An exposed strand edge poses two chemical problems for a binder: its backbone needs hydrogen-bond partners, and the side chains around it need a surface that matches their shape and charge. On the UPF0102 protein E6H06_13790 from Bacteroidota, the site combined such an edge with neighbouring loops, mixing hydrophobic, acidic and basic residues.

The target sequence was: MASHNQLGKEAEQMAVNYLVEKGYEILHCNWRYSRYEIDIIGKKNNLLRIIEVKSLKTSDLRYPEESVTRKKFRFLLKAADEFLFQNQQYRHVQFDILSIVLHPEKEPEYFLIEDVFL

The starting design, an 80-residue minibinder, was: MKRIRLRVRGRVNLRPVRAALKPYPGAEVELILGYGTLTIEISLPREVSPEAVRRLAERLSRAFREQGAEVEVEEVEDER

Folding the sequences together gives this model.
């Protein structure tokens, strides 16, 4: 978690490329307003998607488990609410998580989880 | 509570979990994100029969595999 911004622009570009290949239209990368940040805002099947990107190196595989709950993601939910307030043509949003695992000697692995707030 | 734990790898849409748990309003779901995996823990009331717990685990595993995901059933606690 603490190293997400350290992988910065390269990881975000990898995420964009992957999502476009999977049929997402990318609306914003690194959207910021006040203290709010959203990694990627996209659209697929006429549904706005808020995508949180997590990038991990294989050398950092020491049990970095994270519970995915509305409580733990409350700032992202508030950021999404602000985006919807500013863009009232959108009424609904889905939250997706894209994990990218970086390997030193092979292609990255991509794990996309759609609709994570049950 | 009875428990199902699934570990899933690959692209996955979680909508089948919502659908499968409609008959079980007391169910709780915890999602745990790991390195390239998602662990799904479902807790069910003790009143749910052991057969229903096993069928639910099989239903979810099948749904995720039909999406192209790899699924490992790590735990099905159906006797408490």
């Amino acid at each position: 978690m603490a190293s997400h911004n350290q992988l910065g622009k390269e990881a975000e570009q990898m995420a964009v490329n992957y999502l476009v290949e999977k049929g997402y239209e990318i609306l914003h990368c690194n959207w910021r307003y006040s203290r709010y940040e959203i990694d990627i805002i996209g659209k697929k099947n006429n549904l706005l998607r808020i995508i949180e990107v997590k990038s991990l190196k294989t050398s950092d595989l020491r049990y970095p488990e994270e519970s995915v709950t509305r409580k733990k993601f409350r700032f992202l939910l508030k950021a999404a609410d602000e985006f919807l307030f500013q863009n009232q043509q959108y009424r609904h949003v889905q939250f997706d998580i894209l994990s990218i695992v970086l390997h030193p000697e092979k292609e990255p692995e991509y794990f996309l989880i759609e609709d994570v707030f049950l | 509570m009875k428990r199902i734990r699934l570990r899933v790898r690959g692209r996955v849409n979680l909508r089948p979990v919502r659908a499968a748990l409609k008959p079980y309003p007391g169910a709780e779901v915890e999602l745990i994100l790991g390195y390239g995996t998602l662990t799904i823990e479902i807790s069910l009331p003790r009143e749910v029969s052991p057969e229903a717990v096993r069928r639910l685990a099989e239903r979810l595993s099948r749904a995720f595999r039909e999406q192209g995901a790899e699924v490992e059933v790590e735990e099905v606690e159906d006797e408490r």

All structures and outcomes here came from computed models of the interface, and none was measured.

In the starting model, binder V12 and L14 formed backbone hydrogen bonds along the target strand carrying L112 and E114. Binder L31 and L33 paired similarly with target loop residues V68 and E66. Each mutant was compared with the parent sequence, meaning the best design at that point, and every substitution was in the binder.

For E30N/G36H/L38P, the predicted binding outlook was positive. On the binder's second strand, N30 gave up the glutamate's hydrogen bond to target S67 and only grazed target L118. In the following loop, H36 brushed target E65 where glycine had brushed F111, and P38 rested on target F111 where leucine had met I113. Binder V17, R18 and V29 all gained contact with target F117, while V17 and R18 left target L118 and binder R11 lost its salt bridge to target E114. Better coverage of the aromatic rings may have helped, but no substitution could be credited alone. This mutant became the parent sequence.

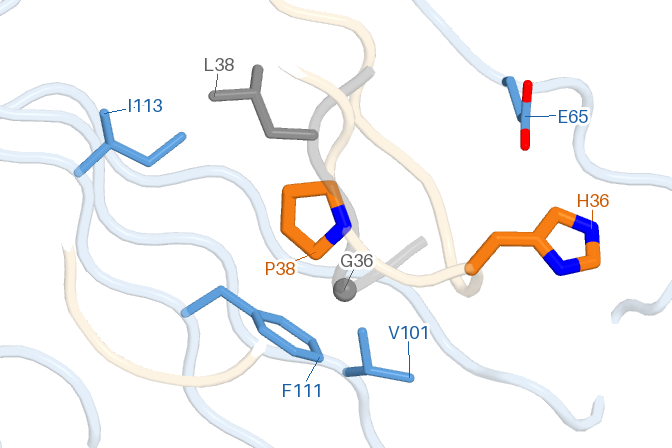
L38P and G36H are shown near target E65, V101, F111 and I113, with old side chains gray, new ones orange and target residues blue. Throughout, dashed lines are the polar contacts of just the one model drawn; the description keeps to bonds found in a majority of the models.

Introducing Y35->P left predicted affinity about unchanged. This loop tyrosine had lain against target T58, L61 and Y63 and hydrogen-bonded to the L61 backbone. Proline kept only T58 and Y63, while binder R11 regained its salt bridge to target E114. The ring and hydroxyl appeared dispensable, but the parent sequence stayed.

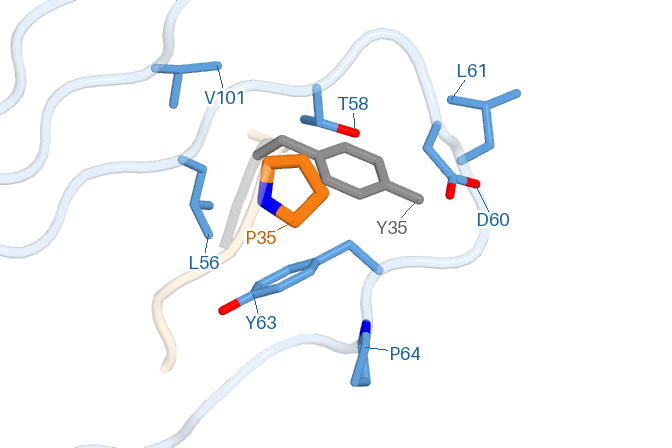
Y35->P is shown beside target T58, L61, Y63 and P64.

With R9->V/L14->K/L21->A, the binder was expected to bind far less avidly. R9, on the first strand, had scarcely reached target E109, but loop residue L14 had nestled among target I113, V116 and F117, and L21 on the first helix had also covered F117. The mutant could not be placed reliably, so its contacts were unknown. Putting a charge in a hydrophobic patch while shortening another covering side chain was a plausible cause, though the substitutions were not separated. All were discarded.

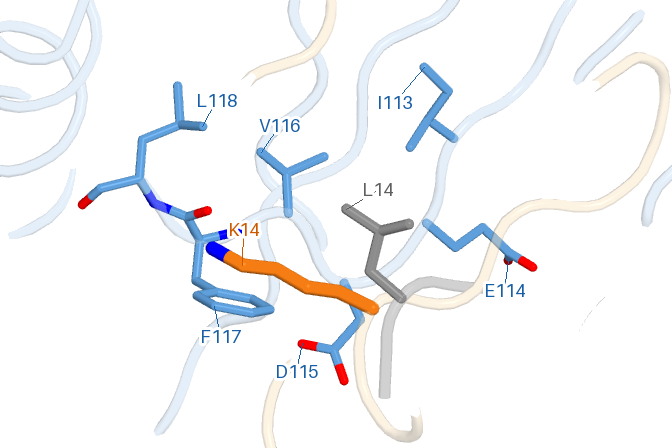
L14->K is laid onto the parent's pose, near target I113, E114, V116 and F117.

Under V29->M, computed affinity held steady. Valine on the second strand had touched target F117 and L118, whereas methionine kept just F117. The salt bridge from binder R11 to target E114 returned, and binder Y35 lost its hydrogen bond. A flexible hydrophobic side chain seemed an adequate partner for the ring, but it was not adopted.

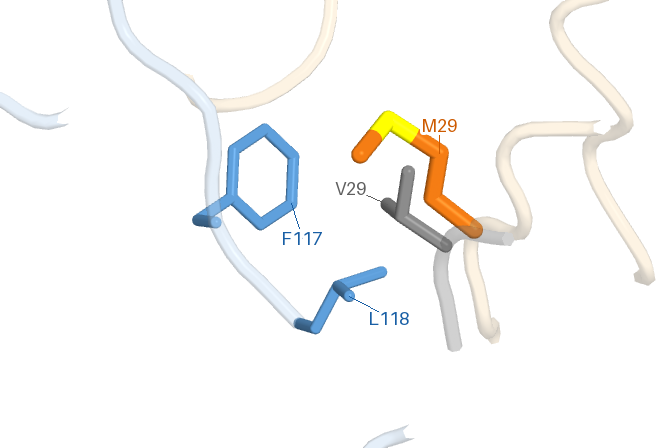
V29->M is shown with target F117 and L118.

Mutant H36->F behaved in the models as a binder equivalent to the parent sequence. Histidine had only skimmed target E65, and phenylalanine did no more against target P64, although binder L33 gained contact with target F111. This loop position probably lay too far out for a hydrophobic ring to bury much surface. Histidine stayed.

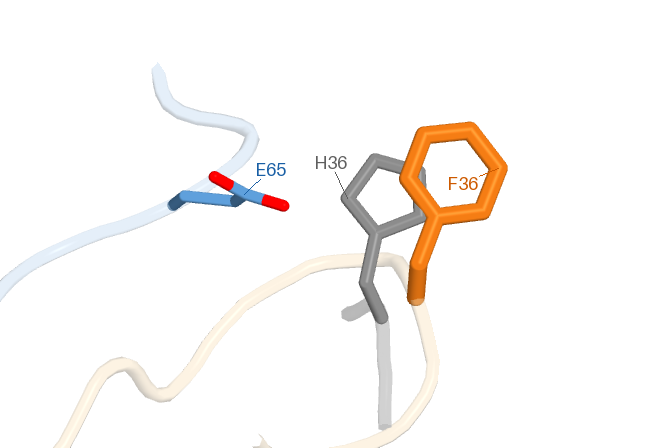
H36->F is shown near target E65.

The complex bearing L31->F was predicted to be looser than that of the parent sequence. This second-strand leucine had fitted among target V68, I113, V116 and L118. Phenylalanine preserved the backbone hydrogen bond to V68 and reached target I97, but lost the packing against V68 and L118. A flat, rigid ring apparently suited this hollow less well than a branched chain, and leucine was retained.

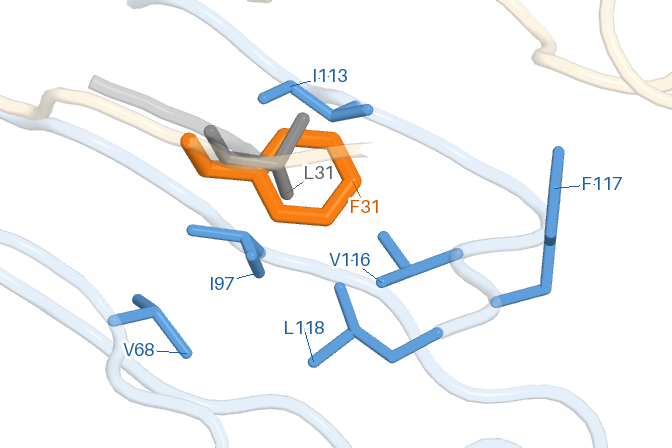
L31->F is shown among target V68, I97, I113, V116 and L118.

The computed binding outlook for R11->D was favorable. The loop arginine had touched target L112 while holding its positive charge near target K44. Aspartate kept the L112 contact, formed a salt bridge with target K22, lay against target Y18, and hydrogen-bonded to both Y18 and the L112 backbone. Reversing the charge seemed to replace repulsion with attraction beside these lysines, with the carboxylate also accepting hydrogen bonds. D11 was carried forward.

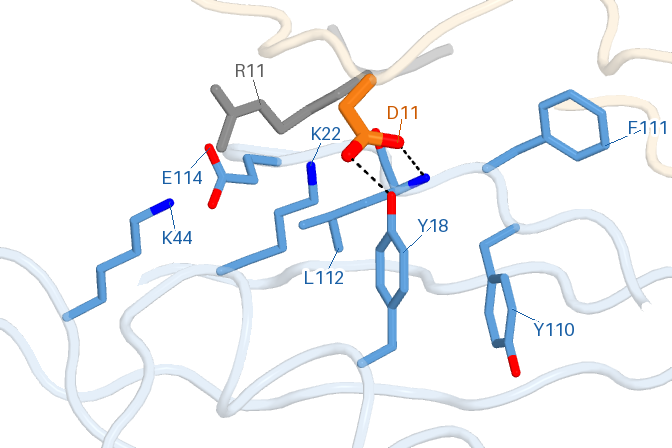
R11->D is shown with target Y18, K22, K44 and L112.

Introducing R18->V decreased the predicted affinity. Both side chains met target F117 from the first helix, and the shifts elsewhere were small: binder H36 gained target E65, and binder Y35 lost target P64. The contacts did not readily explain the result. Valine's poor fit to helices, or loss of a positive charge near target D115, might have contributed. Arginine stayed.

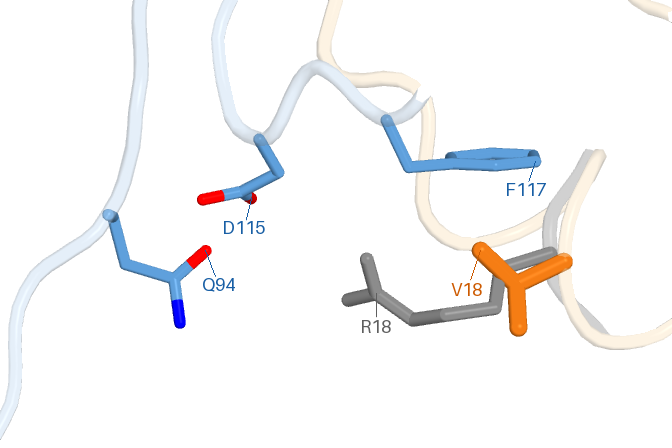
R18->V is shown near target Q94, D115 and F117.

With N13->Y, the modelled binder held the target far less avidly. Asparagine had lain against target E114 and D115, and tyrosine kept only E114. That loss alone hardly accounted for so large a drop. Because this loop residue sat between binder V12 and L14, a bulky replacement may have strained the segment that paired with the target strand. The mutant was dropped.

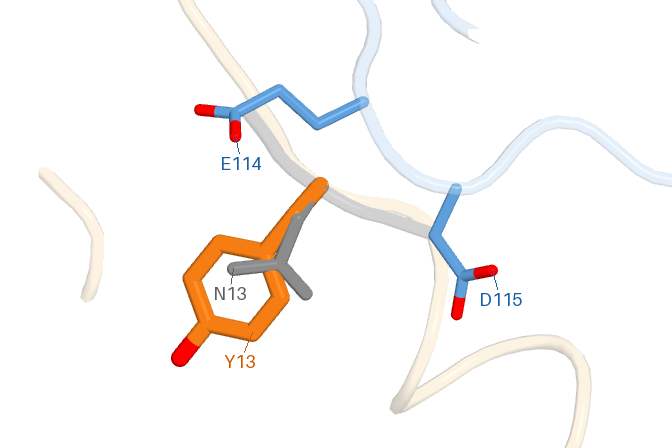
N13->Y is shown beside target E114 and D115.

Under E41->A, predicted affinity stayed level. Neither residue at this third-strand position made a lasting contact with the target, which probably explained why removing the charge mattered little. The parent sequence was unchanged.

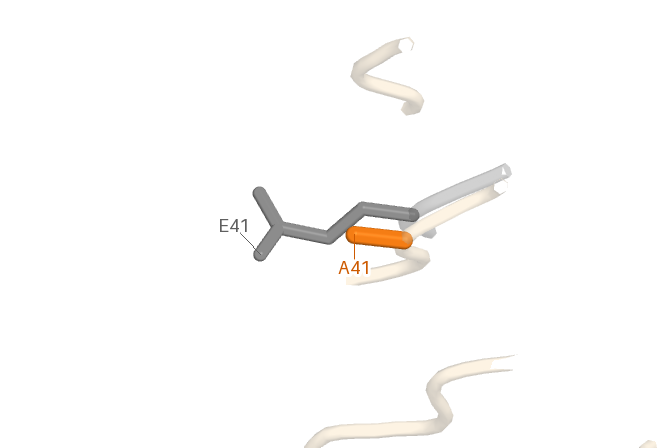
E41->A is shown with no target residue close enough to draw.

Mutant H36->R was computed to bind about as well as the parent sequence. Histidine, which now lay at the fringe of target V101 and F111, gave way to a salt bridge with target E65. Meanwhile binder L31 lost target I113, and binder Y35 lost target P64. Those losses may have offset the gain, and an exposed ion pair often adds little because water already solvates both charges. Arginine was not kept.

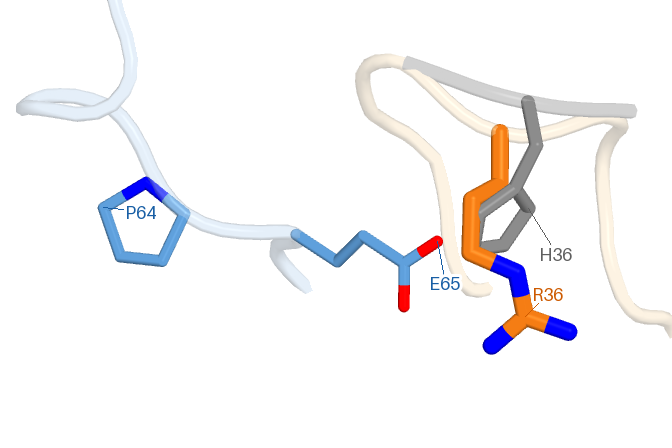
H36->R is shown near target P64 and E65.

The complex bearing Y35->L was predicted to be about as tight as that of the parent sequence. Tyrosine had contacted target T58, Y63 and P64, while leucine reached only T58. Like the earlier proline, this suggested that the aromatic ring's wider contacts contributed little. Tyrosine nevertheless remained.

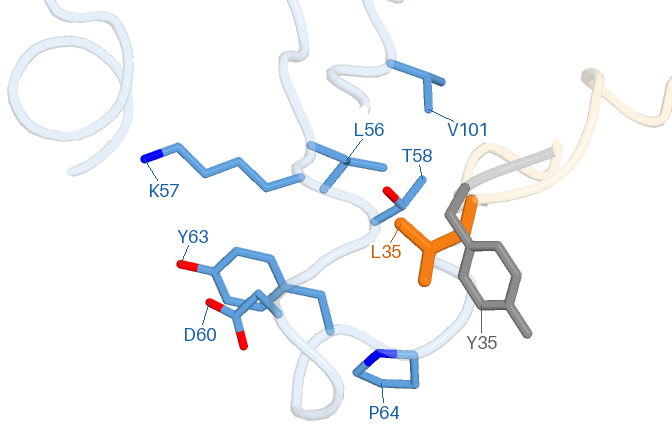
Y35->L is shown with target L56, T58, Y63 and P64.

For V12->P/L33->H/Y35->P, the predicted binding outlook was strongly negative. Proline has no backbone NH to donate, and P12 lost the hydrogen bond to target L112 and the contact with I113, keeping the bond to E114. Binder H33 retained backbone pairing with target E66 but traded leucine's packing against target K54 and V68 for a hydrogen bond to S99. Binder P35 made only glancing contacts. Since Y35->P alone had been neutral in an earlier parent sequence, suspicion fell on the other loop substitutions, without distinguishing between them. None was kept.

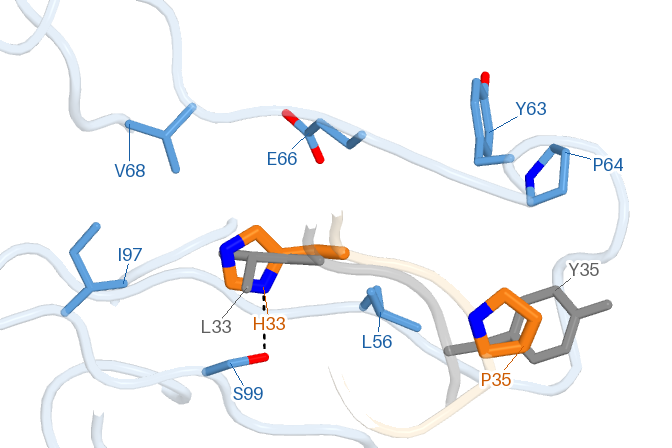
L33->H and Y35->P are shown with target L56, Y63, E66, V68 and S99.

Introducing I32->F increased the predicted affinity. Isoleucine on the second strand had met only target E65, whereas phenylalanine spread across target P64, E65 and S67. A broad ring probably suited this loop surface, where proline offered a nonpolar face. Binder V8 and V12 also gained target F111, and binder L31 regained target L118, although binder V12, L33 and Y35 lost target I113, K54 and P64, respectively. F32 joined the parent sequence.

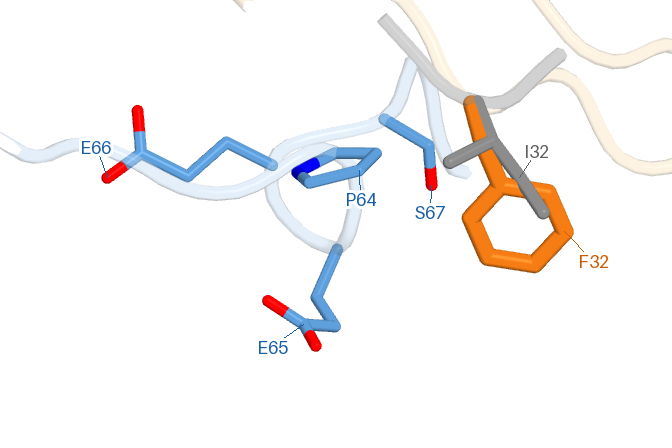
I32->F is shown against target P64, E65, E66 and S67.

With V29->W, the binder was expected to bind less avidly. Tryptophan touched target V116 but surrendered valine's contacts with F117 and L118. Binder L31 also lost target L118, and binder L33 lost target F111. Methionine had kept F117 and been tolerated, so the indole was probably too bulky to occupy the same place. Valine stayed.

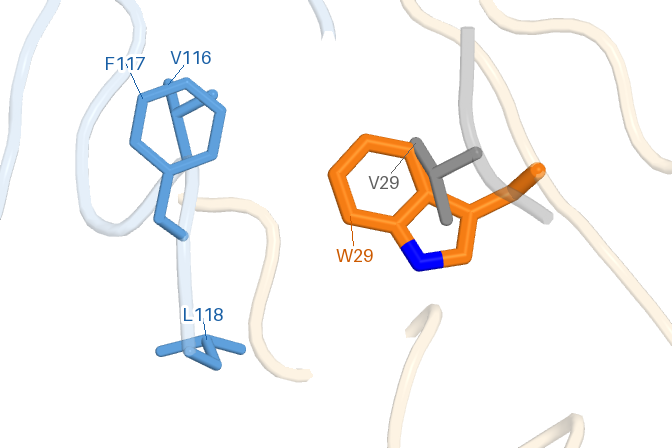
V29->W is shown near target V116, F117 and L118.

Under L14->F/F32->G/Y35->L, computed affinity went down. Binder F14 kept leucine's partners, and L35 reached target L56 and Y63 as well as T58. G32, however, lost the ring's contacts with target P64, E65 and S67 and merely grazed E66. Among other shifts, the salt bridge to target D115 passed from binder R15 to R18. Removing the ring and putting flexible glycine in a strand was a likely cause, but a cost from F14 could not be excluded. The parent sequence stood.

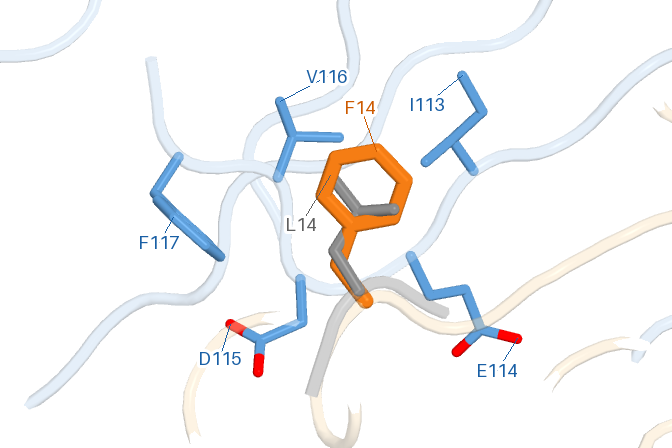
L14->F is shown with target I113, E114, V116 and F117.

Mutant L33->V behaved in the predictions as a compromised binder. In the parent sequence, this loop leucine now reached target I97, F111 and I113. Valine instead touched target K54 and formed a backbone hydrogen bond with E66. Binder V8 and V12 lost target F111, and target I113 exchanged binder L31 for V12 and P38. The shorter side chain apparently could not fill the hydrophobic patch, and leucine was retained.

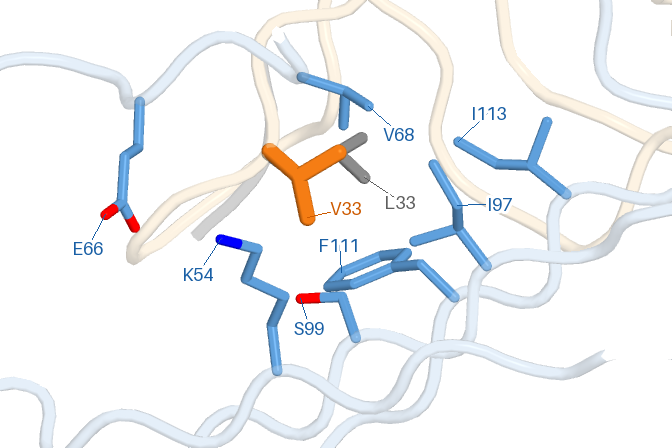
L33->V is shown among target K54, E66, I97, F111 and I113.

The best design overall carried R11->D/E30->N/I32->F/G36->H/L38->P. It was predicted to bind far better than the starting design, and its interface was modelled with confidence.

Its sequence was: MKRIRLRVRGDVNLRPVRAALKPYPGAEVNLFLGYHTPTIEISLPREVSPEAVRRLAERLSRAFREQGAEVEVEEVEDER

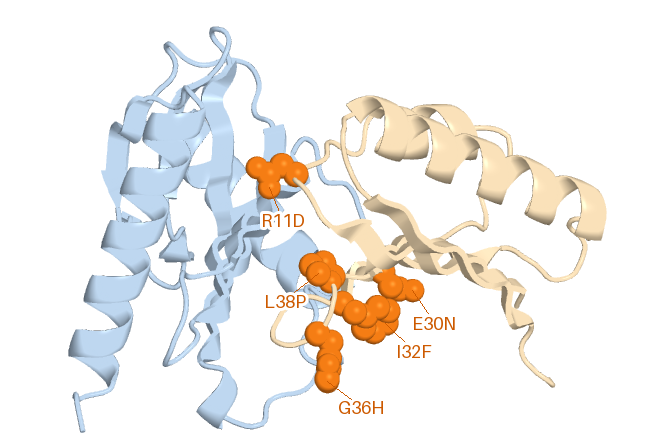
The whole final complex is shown with the target pale blue, the binder pale orange and side chains that differ from the start as orange spheres.

Taken together, the predictions favored backbone pairing surrounded by well-fitted hydrophobic side chains. Binder V12 and L14 paired with the target strand at L112 and E114, and binder L31 with target V68. Binder L14, V17, R18, L21 and V29 enclosed target F117, while binder V8, V12, L33 and P38 covered target F111. The clearest preferences in the binder were a short acidic residue at 11, facing target Y18 and K22, and an aromatic ring at 32, across target P64, E65 and S67. Leucine was favored at 31 and 33, a moderately sized hydrophobic residue at 29, asparagine at 13 and arginine at 18. Binder positions 35, 36 and 41 tolerated the single substitutions tried.

The predictions argued against large rings at binder positions 13, 29 and 31, a positive charge at 11, and valine at 18 or 33. Less directly, because the evidence came from combined substitutions, they also disfavored proline at 12, lysine at 14 and glycine at 32.